Researcher: The target is a DUF3077 domain-containing protein from Pseudomonas.

Target sequence: MPQQKTYSPAFDTWVSDFLGVHFRDEGCYDKAVLAAEMLQHSRAVSSSELIEMVRRANAMLALLPGYDHEG

Starting minibinder: MLNLSRAENEEVLKELIRKEARKKGVNPEEVVEMLEELLETSELVQALFDEFIEQMAPNPKIAIKTAEKIFKVVARALAARKAQ

Structure prediction before any mutation:
Amino acid sequence: MPQQKTYSPAFDTWVSDFLGVHFRDEGCYDKAVLAAEMLQHSRAVSSSELIEMVRRANAMLALLPGYDHEG
Amino acid sequence: MLNLSRAENEEVLKELIRKEARKKGVNPEEVVEMLEELLETSELVQALFDEFIEQMAPNPKIAIKTAEKIFKVVARALAARKAQ
């Protein structure tokens, strides 16, 4: 059986602070990723949490005009 | 589906890493050698590479952003090694 995942308080705060609204521009993505890196560097989040933060930020970035490219 | 193999993705990543190294004034050969080592030894770099692969076909601009993150991690590791 899969286990429910719990994230650190810093991860949850980061999600609320940076992913609460859609990114307005690429600068918002850059700030979110920088904040995630700083949290992992200070060990407030784990390396696996950093990867999930990057994946979520990437998914949010994909919603911006210009990142939804059709082939 | 336009998916590259893992090995093909690694070669694309290496070229992106060389380009970033040249832009930042870091030795491209040394950074690529460190990347190769970390792809075998670092769970963080391995997971970032998996994300790079996943993004390459649908979101190549985002894959480039992930490659830039990989560069930062690898360059920091290289700098730490040189300081010893």

Modeller: The structures and binding effects are computed, not measured, and may be mistaken.

Researcher: What does P58→Y + K69→T do to the binder?

Modeller: The modelled interaction gets much stronger, making this the working design. On helix 3, tyrosine rests against target H69, which proline only grazed. On helix 4, threonine gives up lysine's salt bridge to target E37 but lies against both E37 and V33. Closer packing may explain the gain, though neither mutation can be credited alone.

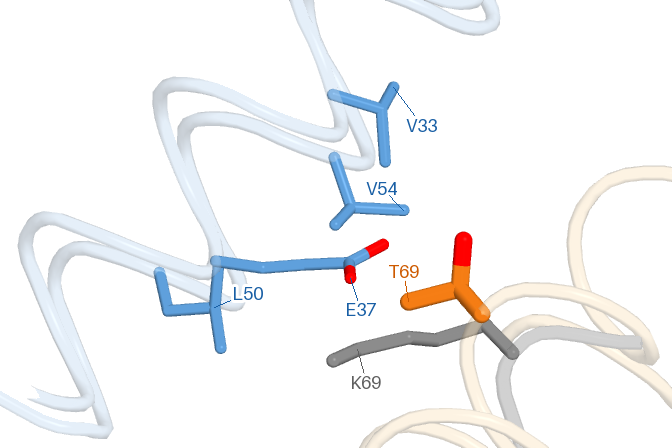
K69→T near target V33, E37, L50 and V54, with the old side chain gray, the new one orange and target residues blue. Only one of the repeated predictions is pictured each time, with dashes for its possible hydrogen bonds; the text follows the consensus of the predictions, so the two can differ.

Researcher: And L44→Q, on helix 3?

Modeller: The predicted effect is strongly negative. Leucine contacts target S47, L50 and I51, while glutamine keeps only L50, and binder K72 loses its hold on target E37. A polar amide probably suits this largely hydrophobic patch poorly.

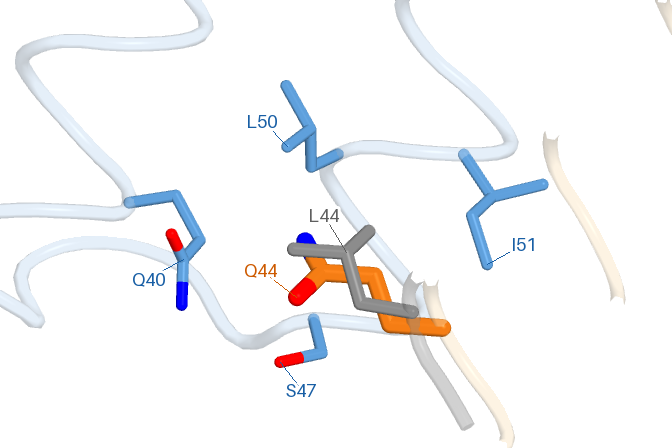
L44→Q beside target Q40, S47, L50 and I51.

Researcher: What about L44→H?

Modeller: It is far inferior to the working design by the score. Histidine touches target Q40, S47 and L50 but misses I51, suggesting that reaching a polar neighbour cannot replace leucine's hydrophobic fit.

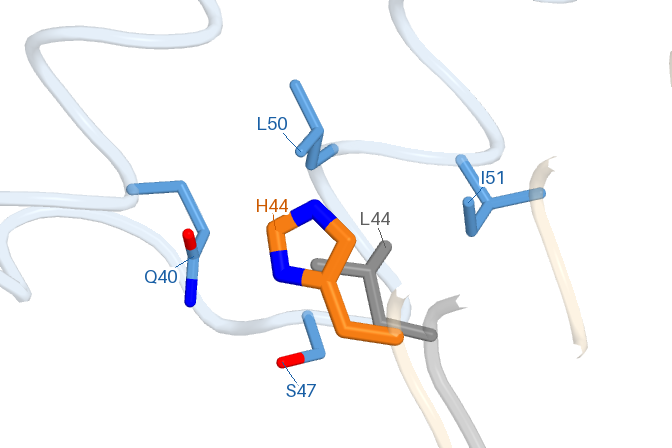
L44→H with target Q40, S47, L50 and I51.

Researcher: How does I62→L + R76→K fare, on helix 4?

Modeller: The modelled interface deteriorates sharply. Isoleucine sat against target N58, L61, A62 and Y67, while arginine paired with target E37 and touched H41. The mutant cannot be placed reliably on the target, so contacts cannot explain the loss.

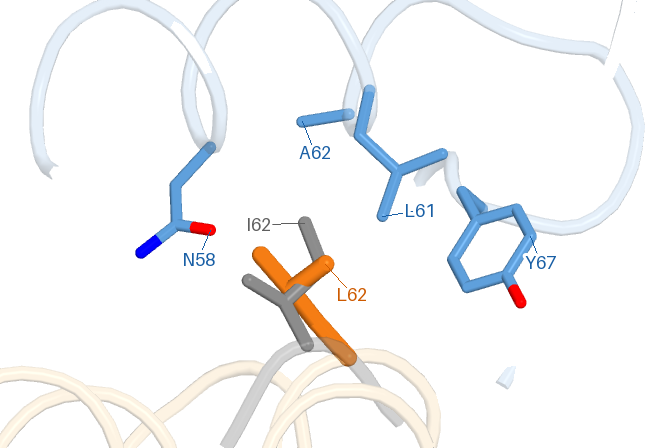
I62→L among target N58, L61, A62 and Y67.

Researcher: What happens with A47→G, on helix 3?

Modeller: The predicted effect is positive, and the mutation joins the working design. Alanine leaned on target I51, whereas glycine only brushes I51 and R55. These contacts do not explain why removing a methyl group helps.

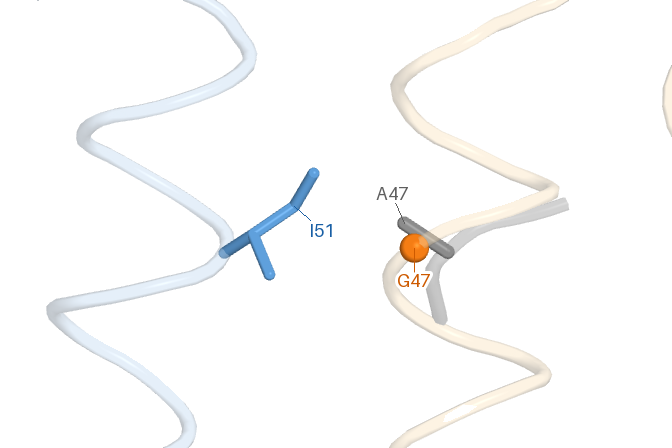
A47→G next to target I51.

Researcher: And L44→A + I62→M?

Modeller: The modelled interaction gets weaker. Alanine retains target S47 but loses L50 and I51, while methionine keeps isoleucine's partners. Binder L48 also loses target I51, and binder K72 its salt bridge, despite some new contacts nearby. Lost hydrophobic packing is a plausible cause, but the mutations are not separated.

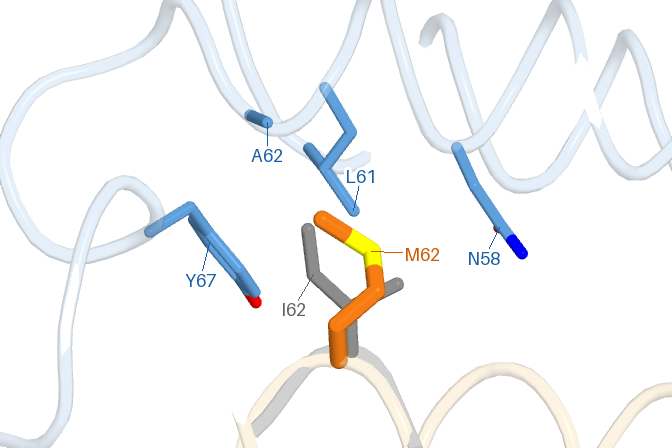
I62→M amid target N58, L61, A62 and Y67.

Researcher: What comes of N9→Q + P60→K?

Modeller: The design is about level by the score, so neither is kept. These positions, on helices 1 and 4, make no lasting contact with the target before or after.

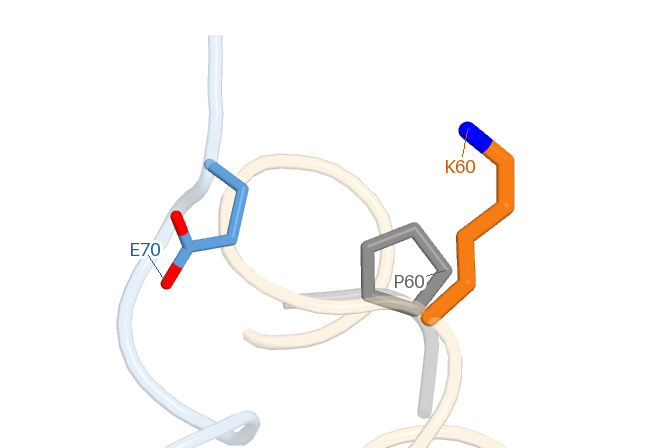
P60→K shown with target E70.

Researcher: How about L48→P + Y58→F, both on helix 3?

Modeller: The predicted effect is large and negative. Leucine covered target I51 and V54, while tyrosine has no stable contact in this working design. No dependable bound arrangement emerges for the mutant. Proline may disrupt the helix, since it lacks a backbone amide hydrogen, but its effect is not isolated.

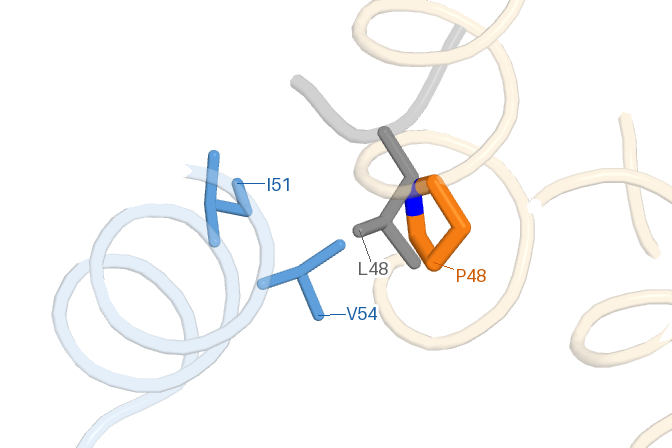
L48→P beside target I51 and V54.

Researcher: What does K61→R do, on helix 4?

Modeller: The modelled interaction is essentially unchanged, and lysine stays. Both side chains hydrogen-bond to the backbone of target G66 and lie against Y67. Arginine adds a hydrogen bond to Y67 without evident benefit.

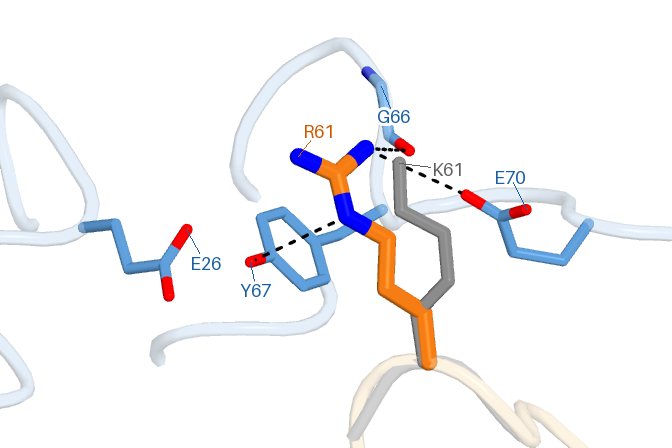
K61→R with target E26, G66, Y67 and E70.

Researcher: And L44→N + I62→L?

Modeller: The modelled interface deteriorates greatly. Asparagine hydrogen-bonds to target Q40 and S47 and keeps L50, but loses I51. Binder L62 retains isoleucine's partners, while binder K72 lets go of target E37. This fits a hydrophobic preference at position 44, although I62→L may contribute.

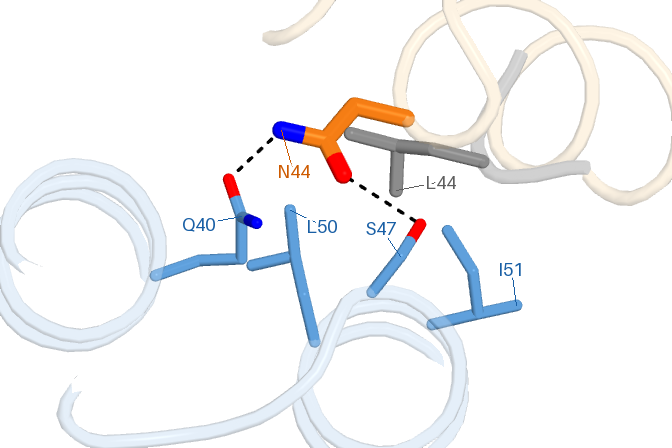
L44→N near target Q40, S47, L50 and I51.

Researcher: What about E51→D, on helix 3?

Modeller: That design is inferior by the score. Aspartate preserves the packing and salt bridge with target R55 but loses the hydrogen bond to target N58. Being one methylene shorter, it probably cannot reach both.

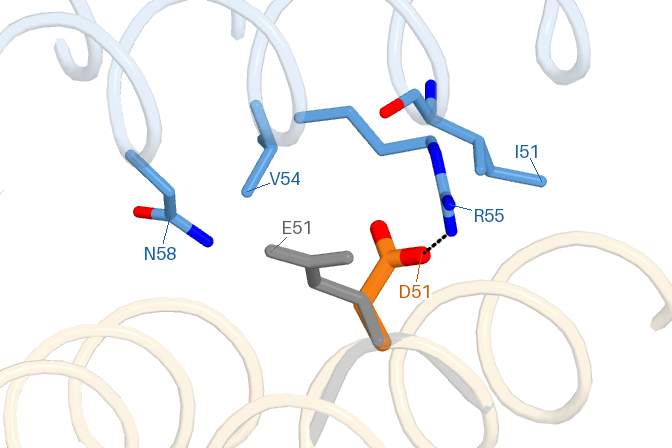
E51→D alongside target I51, V54, R55 and N58.

Researcher: How does I62→V compare?

Modeller: The predicted effect is about neutral, and isoleucine remains. Valine still meets target N58, L61, A62 and Y67. Both residues branch at the beta carbon, which may preserve the fit.

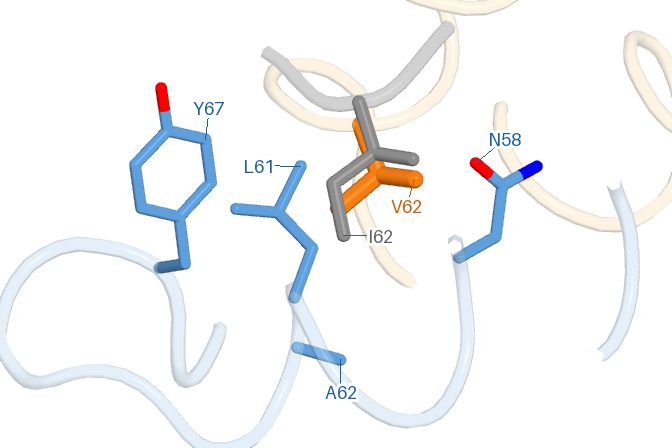
I62→V with target N58, L61, A62 and Y67.

Researcher: What follows from L44→Y + E51→F?

Modeller: The modelled interaction gets much weaker. Tyrosine trades target S47 and I51 for V54 and a hydrogen bond to E37. Phenylalanine lies against target I51, V54 and R55 but cannot make glutamate's salt bridge to R55 or hydrogen bond to N58. Binder T66 loses its bond to target N58 too. Either mutation could be costly.

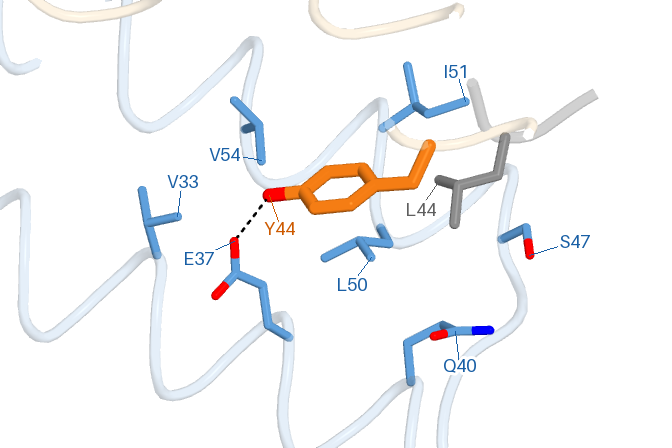
L44→Y among target E37, S47, L50, I51 and V54.

Researcher: And L44→W + R76→Y?

Modeller: By the score, it is far inferior. Tryptophan touches target Q40 and S47 but leaves L50 and I51, perhaps because it is too bulky. Tyrosine keeps target H41 but forfeits the salt bridge to E37, so the cause may be shared.

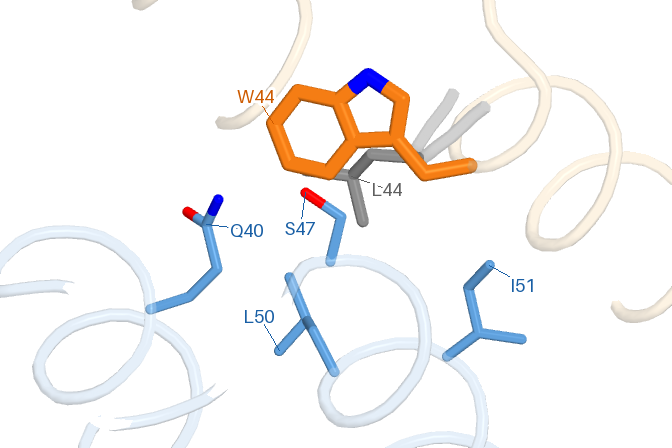
L44→W beside target Q40, S47, L50 and I51.

Researcher: What about N59→S + K61→R?

Modeller: The modelled interface holds about steady, and neither is adopted. In the binder's loop, serine preserves asparagine's hydrogen bond to the backbone of target Y67. Arginine still rests on Y67, here without the bond to target G66.

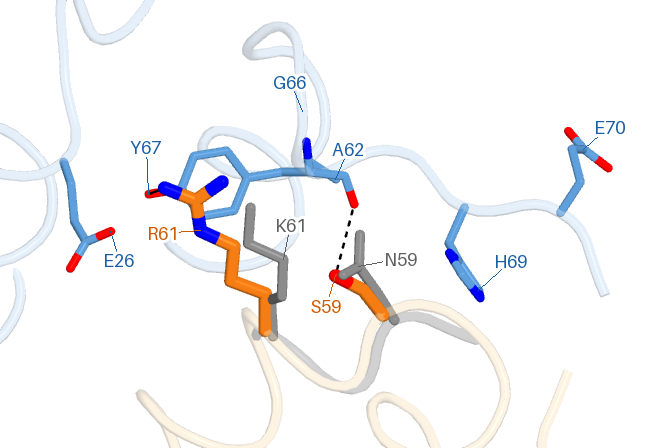
N59→S + K61→R near target G66, Y67, H69 and E70.

Researcher: How does M1→S + K72→R turn out?

Modeller: The modelled interface improves, and both enter the working design. Position 1 has no persistent target contact either way. On helix 4, arginine keeps the salt bridge to target E37 and shifts its packing from E37 to L34. That makes it the likelier contributor, though it is not tested alone. Binder E54 also pairs with target R55, but does so in several unimproved designs as well.

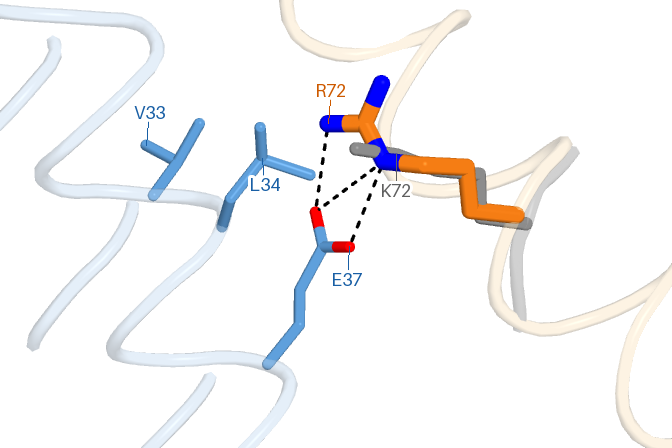
K72→R with target V33, L34 and E37.

Researcher: And K61→N?

Modeller: There is little predicted effect, so lysine is retained. Asparagine stays against target Y67 but loses the backbone bond to G66, which therefore seems dispensable.

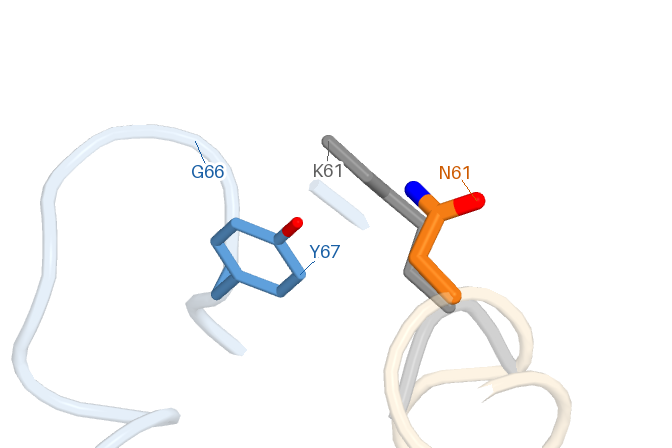
K61→N next to target G66 and Y67.

Researcher: What does Y58→K + R76→L do?

Modeller: It roughly ties by the score and is not carried forward. Lysine only skims target H69, where tyrosine packed and hydrogen-bonded. Binder R76 has no salt bridge in this working design, and leucine preserves its contact with target H41, which may explain the tolerance there.

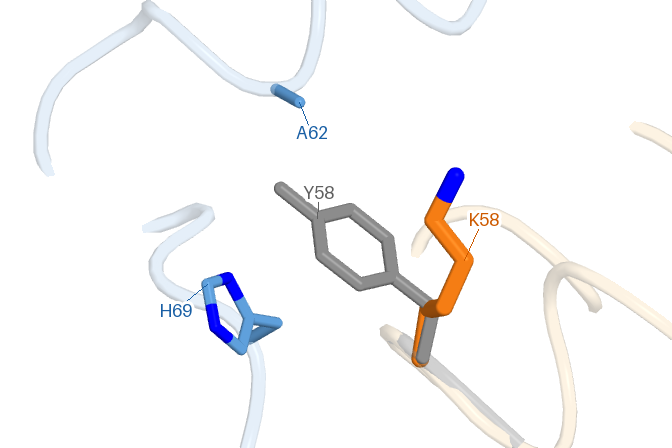
Y58→K near target A62 and H69.

Researcher: Which design is best overall?

Modeller: The one carrying M1→S + A47→G + P58→Y + K69→T + K72→R. It is far superior to the start by the score, and its interface is predicted with confidence.

Its sequence: SLNLSRAENEEVLKELIRKEARKKGVNPEEVVEMLEELLETSELVQGLFDEFIEQMAYNPKIAIKTAETIFRVVARALAARKAQ

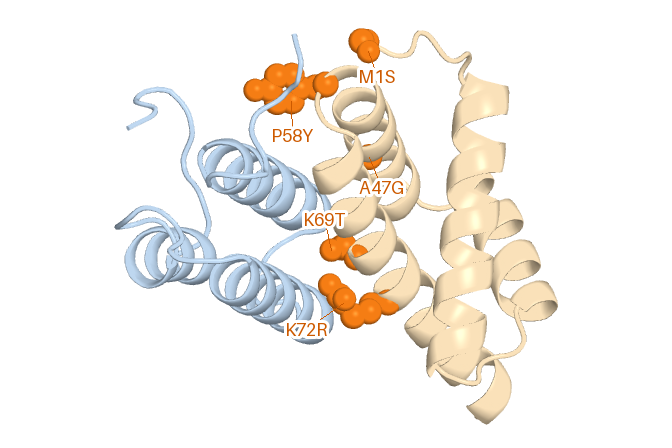
The whole final complex, with the target pale blue, the binder pale orange and side chains that differ from the start as orange spheres.

Researcher: What does this target want from a binder?

Modeller: The predictions favor leucines at binder positions 44 and 48, covering target L50, I51 and V54. The evidence is clearest at 44, where every replacement loses I51 and belongs to an inferior design. Binder position 51 favors glutamate, long enough to join target R55 and N58.

On helix 4, isoleucine or valine suits position 62, against target L61 and A62. The best design sets T69 and R72 against target E37, though each arrived with another mutation. Binder K65 pairs with target E26 and D30, and binder T66 bonds to target N58, but neither is varied. Binder positions 59 and 61 appear tolerant, as do 58 and 76 in the best design.

The predictions argue against polar residues at 44 and a shorter acid at 51. Paired mutations also suggest avoiding tiny or bulky residues at 44, proline at 48, phenylalanine at 51 and leucine at 62.